Interviewer: What is the target, and where does the binder sit?

Designer: It is a bacterial transglycosylase SLT domain-containing protein, possibly just one domain of it. A 77-residue helical minibinder lies across a site made of loops and helices, with hydrophobic, aromatic and acidic patches. All the complexes here are models, and every binding outcome is predicted from them rather than measured.

Interviewer: The target sequence is MDMSHRLRSRIADPQQRIKLLRQVHFEANRVDLPPELVLAVIEVESAFNRFAISVVGARGLMQIMPFWLDEIGHPDDNLFDVSTNLRMGTTILRHYLDIENGDLTRALARYNGSLGQTWYPERVFDAMERRWYSQ

The starting binder is DSPEETARMMPVFFRGLAKLGTYFLIRIGASRDPGERRRLLERMRRHLDEALAYIAPWLDADQRARLEALAEEMFSQ

Predicted starting complex, target first:
Amino acid sequence: MDMSHRLRSRIADPQQRIKLLRQVHFEANRVDLPPELVLAVIEVESAFNRFAISVVGARGLMQIMPFWLDEIGHPDDNLFDVSTNLRMGTTILRHYLDIENGDLTRALARYNGSLGQTWYPERVFDAMERRWYSQ
Amino acid sequence: DSPEETARMMPVFFRGLAKLGTYFLIRIGASRDPGERRRLLERMRRHLDEALAYIAPWLDADQRARLEALAEEMFSQ
Repeated sequence: MDMSHRLRSRIADPQQRIKLLRQVHFEANRVDLPPELVLAVIEVESAFNRFAISVVGARGLMQIMPFWLDEIGHPDDNLFDVSTNLRMGTTILRHYLDIENGDLTRALARYNGSLGQTWYPERVFDAMERRWYSQ
Repeated sequence: DSPEETARMMPVFFRGLAKLGTYFLIRIGASRDPGERRRLLERMRRHLDEALAYIAPWLDADQRARLEALAEEMFSQ
């Protein structure tokens, strides 16, 4: 319940917080991921800035690389659209989790492009423990 | 562009390339069709070129030349 309150430091408008949390829960549940995991990834990837863009073109809340549009999306999809970004990011994370046979540490490292290192999974787990834990 | 700013940007850029590589190399390694492998390599090369073009404005001429040479070597093997 208090996830909306925990999101106040990132998103000031309570209606936008509720809408985002609903979208996160919907997309996370669609692929059997904990919503708090997805929230932690969003925090580490973009700090909830839906318009974030990296020096290599990764876009939006979950920092989706443009090549995914050709591979699992449509050319007309907008990676700054929240629903699209969350759908693609959760699909990608589930894909890597399946490849790694449920090893979340390895799956997160693949998601970030740092397989063999643990710094990225540790940041995600830290965010989950400090901010995005389940009640 | 300052050397300090470039040093901060390059790890982000290389992690982006690793995301691209992770996807395509898994696909290529799983394919038993030489034609499919060739098409996957072509798509990977196109996306690499797009990523290089995206970072190019943040690089000086020396850095661009080194990065382009590295990319050419990767795909000429």

Each mutant is compared with the parent, meaning the best design so far. Suppose M9Y+Y23A is introduced into the binder. What happens to binding?

Designer: It is predicted to weaken. In the parent's first helix, M9 rests on target V55, while Y23 meets target F67 and W68 and hydrogen-bonds to E71. Alanine removes both ring and hydroxyl, a plausible cost, but the mutant cannot be placed reliably and neither edit is tested alone.

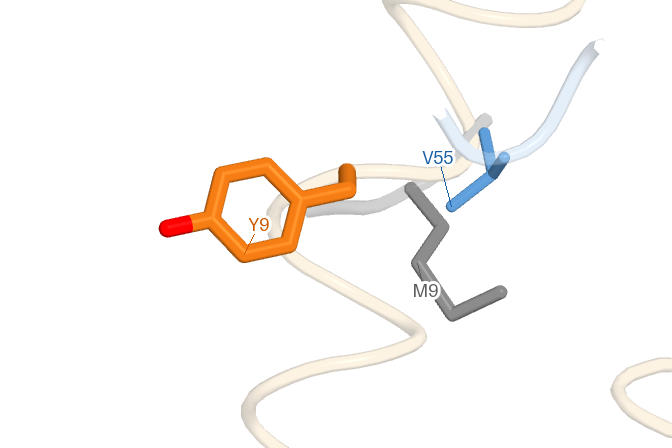
M9Y is overlaid on the parent's pose near target V55, with the old side chain gray, the new one orange and target residues blue. The close-ups each come from a single predicted structure, whose polar contacts are dashed; some don't hold up in repeat predictions, and the text doesn't count them.

Interviewer: How does binding shift, if at all, with A18T?

Designer: Downward, in the prediction. Binder A18, in the first helix, sits against target G113. A branched threonine may not fit so near the target's backbone, though there is no dependable pose to confirm that.

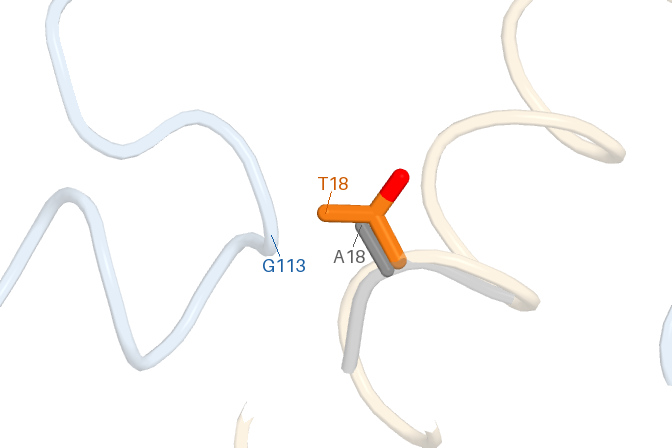
A18T is shown beside target G113.

Interviewer: True or false: F13M+R15Y boosts affinity.

Designer: False; predicted affinity goes down. On the parent's first helix, F13 contacts target V56 and R15 lies against target W119. The mutant's placement is uncertain, so its contacts cannot explain the loss.

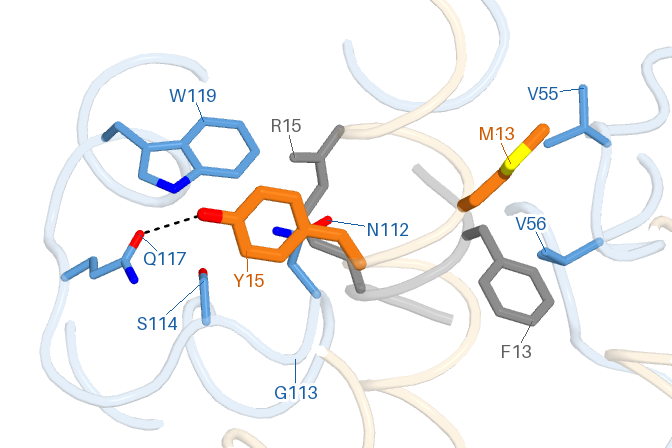
F13M+R15Y is shown with target residues including V55, V56, N112 and W119.

Interviewer: What does L20I do to the strength of the complex?

Designer: It strengthens the modelled complex greatly. Leucine at this first-helix position touches target F67, whereas isoleucine reaches M65 too, suggesting that its branching suits this hydrophobic patch. Elsewhere, binder T22 trades packing for a hydrogen bond with target R110, binder R15 and I26 gain contacts, and binder H47 loses its hydrogen bond to target D70. This mutant becomes the parent.

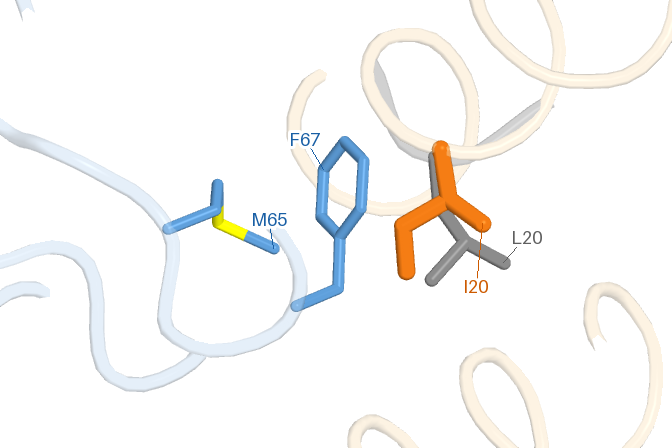
L20I is shown with target M65 and F67.

Interviewer: Suppose Y54M comes next. What happens?

Designer: Probably little change in predicted binding, so the parent stays. Binder Y54, on the second helix, covers target V55, V56 and G57. Methionine keeps only V56, so the ring's broader coverage seems dispensable.

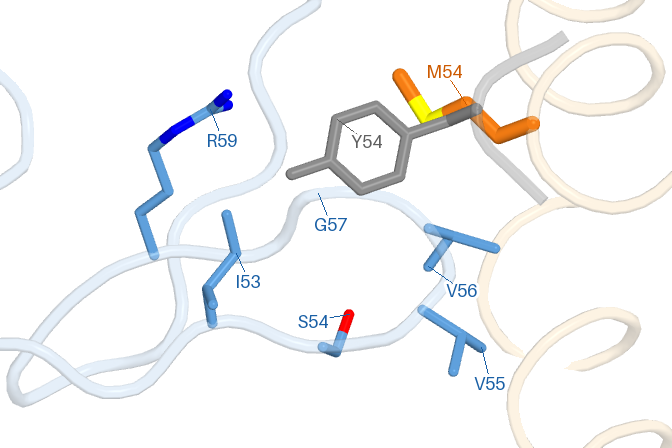
Y54M is shown by the target loop around V55, V56 and G57.

Interviewer: Can you tell me how binding shifts with Y54V?

Designer: It hardly shifts in the prediction. Valine likewise retains only target V56, which suggests that a small side chain suffices here without offering an advantage. The parent keeps tyrosine.

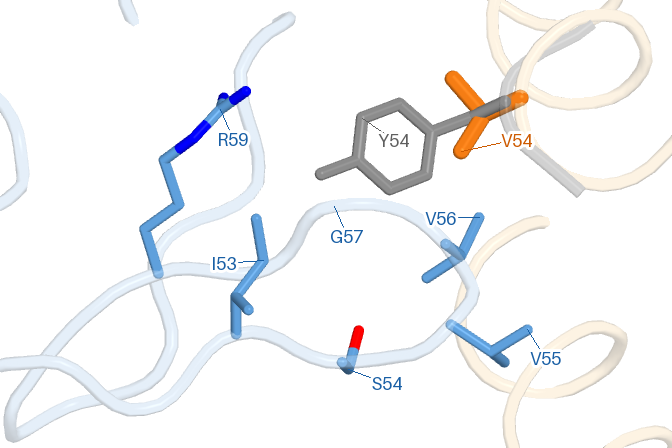
Y54V is shown with target residues including V55, V56 and G57.

Interviewer: True or false: A18L+I26S raises affinity.

Designer: False; computed affinity falls sharply. Binder L18 only grazes target G113 despite its added bulk. Further along the first helix, I26 nestles against target Y96, I99 and R110, and the short, polar serine holds none of them. Binder T22 also loses its hydrogen bond to target R110. Poor fit and lost hydrophobic packing may both contribute.

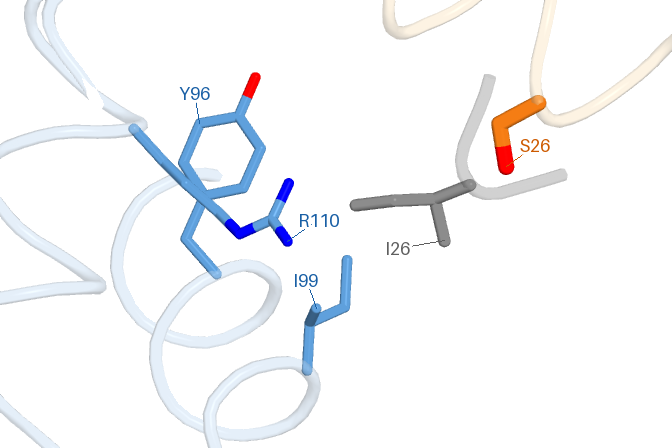
I26S is shown with target Y96, I99 and R110.

Interviewer: What does R46E+I55K do to the complex?

Designer: It is predicted to weaken it severely. Both edits lie in the second helix. Binder R46 forms a salt bridge with target D70, which glutamate loses while bringing negative charge toward an acidic patch. Lysine at 55 makes more contact with target V55 than isoleucine does, but sets a charged residue against a nonpolar one. Either edit could be costly.

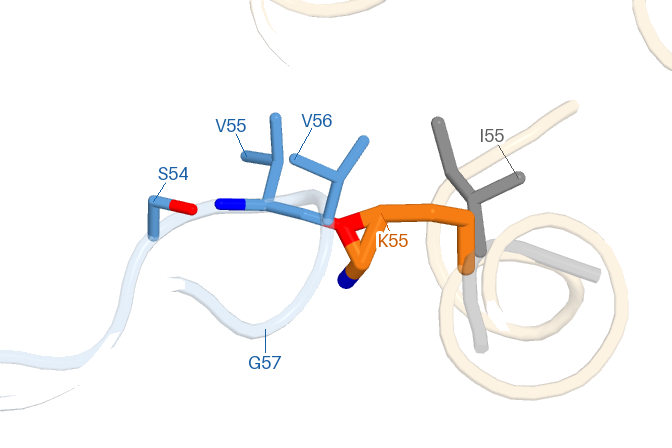
I55K is shown with target S54, V55, V56 and G57.

Interviewer: Suppose the binder carries V12P. What follows?

Designer: Binding is expected to weaken. Binder V12 sits against target V55, which proline scarcely reaches. Proline also lacks the backbone hydrogen used in helical bonding, so it may distort the first helix.

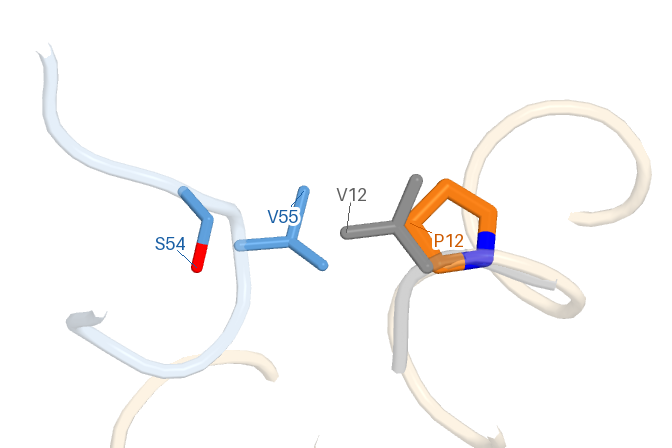
V12P is shown beside target S54 and V55.

Interviewer: Does binding shift with K19Q+Y54R?

Designer: Not appreciably in the model, and the parent is retained. Binder K19, in the first helix, contacts target M65 and N112; glutamine keeps N112 and swaps M65 for Y111. Arginine at 54 still lies on target V56 and G57, though near the like charge of target R59. The pair is tolerated, but opposing effects could be cancelling.

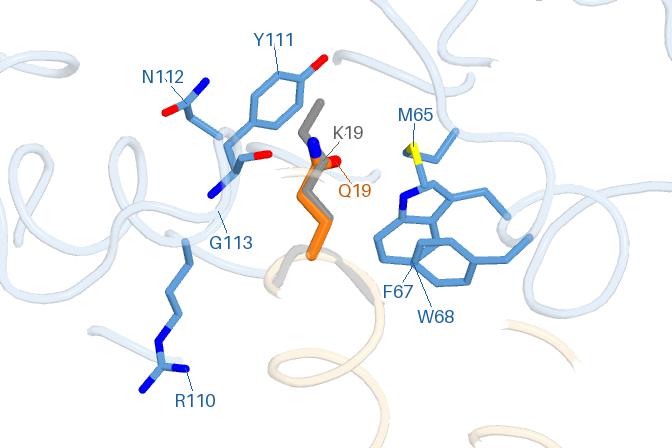
K19Q is shown with target residues including M65, Y111 and N112.

Interviewer: True or false: F13M alone boosts affinity.

Designer: True, predicted affinity goes up, and F13M joins the parent. The contact moves from target V56 to V55, and flexible methionine may settle against this loop more easily than a rigid ring. That casts suspicion on R15Y in the earlier pair, although the parent has changed since.

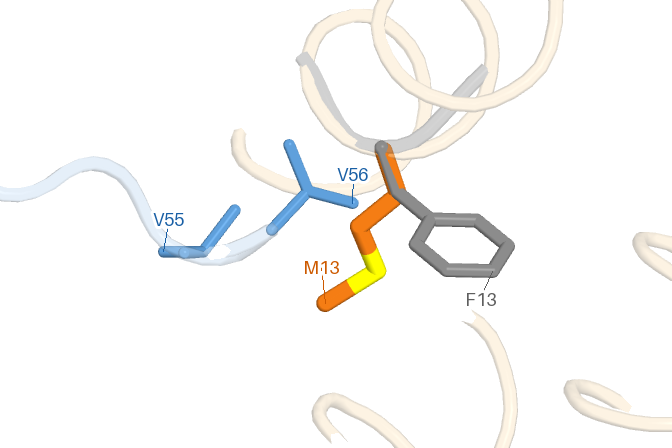
F13M is shown with target V55 and V56.

Interviewer: What does M13Q then do to the strength of the complex?

Designer: It weakens the modelled complex greatly. Glutamine gives up target V55 and only brushes V56, while binder M9 and I20 lose their contacts with target V55 and M65, respectively. Glutamine is about methionine's size, so polarity is the likely problem beside these valines.

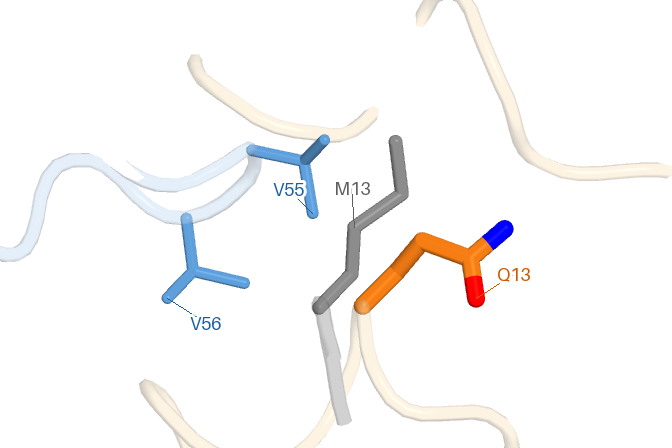
M13Q is shown with target V55 and V56.

Interviewer: Suppose D1M+M9Q is introduced. What happens to binding?

Designer: It is predicted to improve, and both edits are carried forward. Binder D1, in the terminal loop, has no lasting contact, whereas methionine reaches target V55. Position 9 touches that valine before and after. The added nonpolar contact might help, but the two effects are not separated.

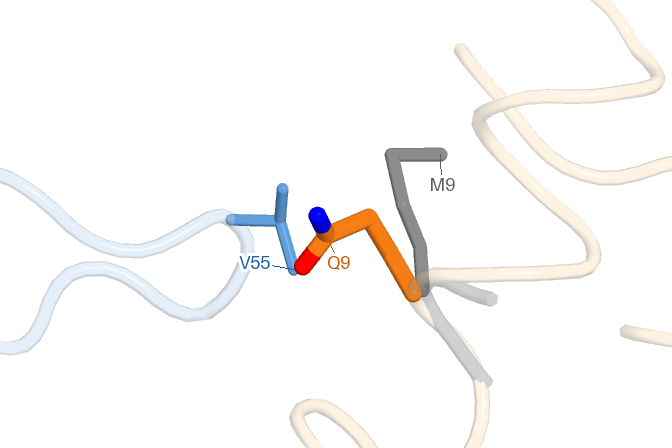
M9Q is shown beside target V55.

Interviewer: How does binding shift, if at all, with A51L+F75L?

Designer: Upward, by prediction, making this the parent. Binder A51, in the second helix, makes no consistent contact, while leucine extends to target V56. Binder M13 also picks up V56 and R15 gains target N112, though Y54 leaves target V55. Position 75, in the third helix, stays off the interface. Fuller packing around V56 is a reasonable explanation, but an indirect effect of F75L remains possible.

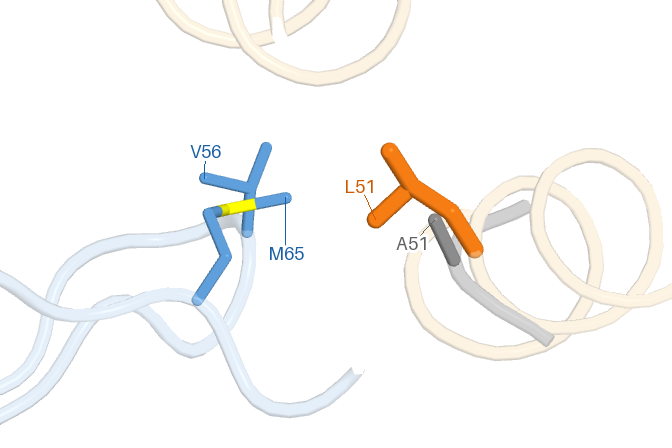
A51L is shown with target V56 and M65.

Interviewer: True or false: K19Y increases affinity.

Designer: False; computed affinity drops. Tyrosine keeps target M65, leaves N112, and adds F67, W68, Y111 and G113, with a hydrogen bond to W68. However, binder M13, R15 and A18 lose their contacts with target V56, N112 and G113, respectively. The bulky ring seems to win contacts at its neighbours' expense.

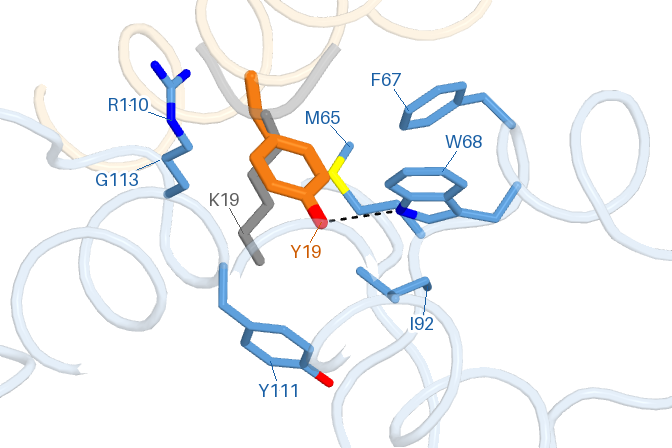
K19Y is shown with target residues including M65, F67, W68 and Y111.

Interviewer: What does M1R do to the complex?

Designer: Nothing notable to its predicted strength, so methionine stays. Arginine loses the contact with target V55, while binder W58 gains one there. Either that compensates, or the terminal contact matters little.

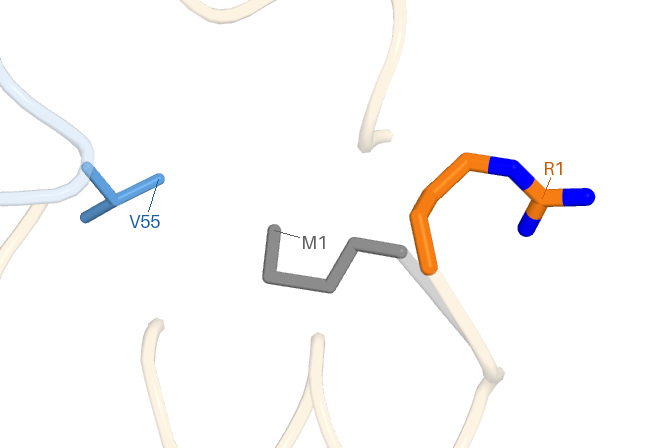
M1R is shown with target V55.

Interviewer: Suppose the binder takes K19M+Y23I. What happens?

Designer: Little change in binding is predicted, and the parent stands. Methionine contacts target M65 and N112 just as lysine does, suggesting that the charge is not essential. Isoleucine at 23 keeps target F67 and W68 and exchanges E71 for Y96, which binder I26 no longer touches. In this pairing, a nonaromatic hydrophobic residue appears adequate.

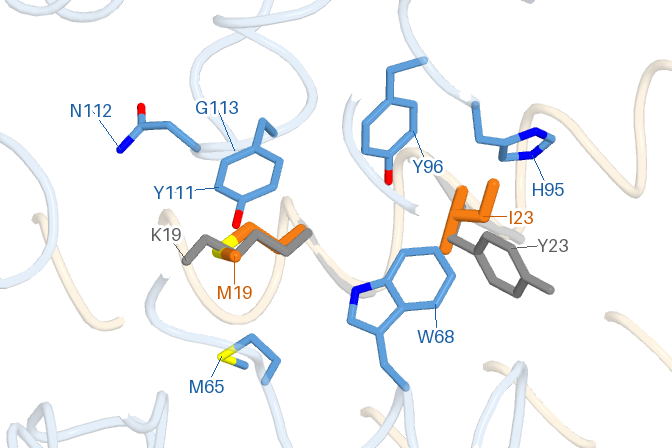
K19M+Y23I is shown with target residues including M65, W68, Y96 and N112.

Interviewer: Which design is best overall?

Designer: The one carrying D1M+M9Q+F13M+L20I+A51L+F75L. It is predicted to bind far better than the start, with a confidently modelled interface. Its sequence is MSPEETARQMPVMFRGLAKIGTYFLIRIGASRDPGERRRLLERMRRHLDELLAYIAPWLDADQRARLEALAEEMLSQ

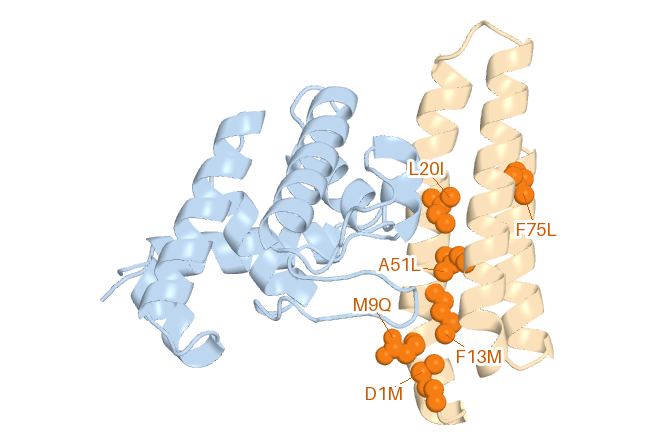
The whole final complex is shown with the target pale blue, the binder pale orange and side chains that differ from the start as orange spheres.

Interviewer: So what does this target want from a binder?

Designer: The predictions favor well-fitted hydrophobic side chains, mostly along the first helix. The clearest cases are isoleucine at 20, against target M65 and F67, and methionine at 13, against target V55 and V56. Binder V12 supports that same loop. Evidence from paired edits also favors leucine at 51 by target V56, a sizeable hydrophobic residue at 23 by target F67 and W68, and isoleucine at 26 by target Y96 and I99.

Opposite the target's acidic D70 and E71, the best model keeps binder R27, R43 and R46, although only R46 is varied, and never alone. Binder position 18 appears to need a small residue, and 19 a slender, flexible one, while 1 and 54 are more forgiving.

The predictions argue against proline at 12, polar glutamine at 13, extra bulk at 18, tyrosine at 19 and, less certainly, tyrosine at 15 or an acid at 46. Added contacts seem to help only when the neighbouring side chains can still sit well against the target.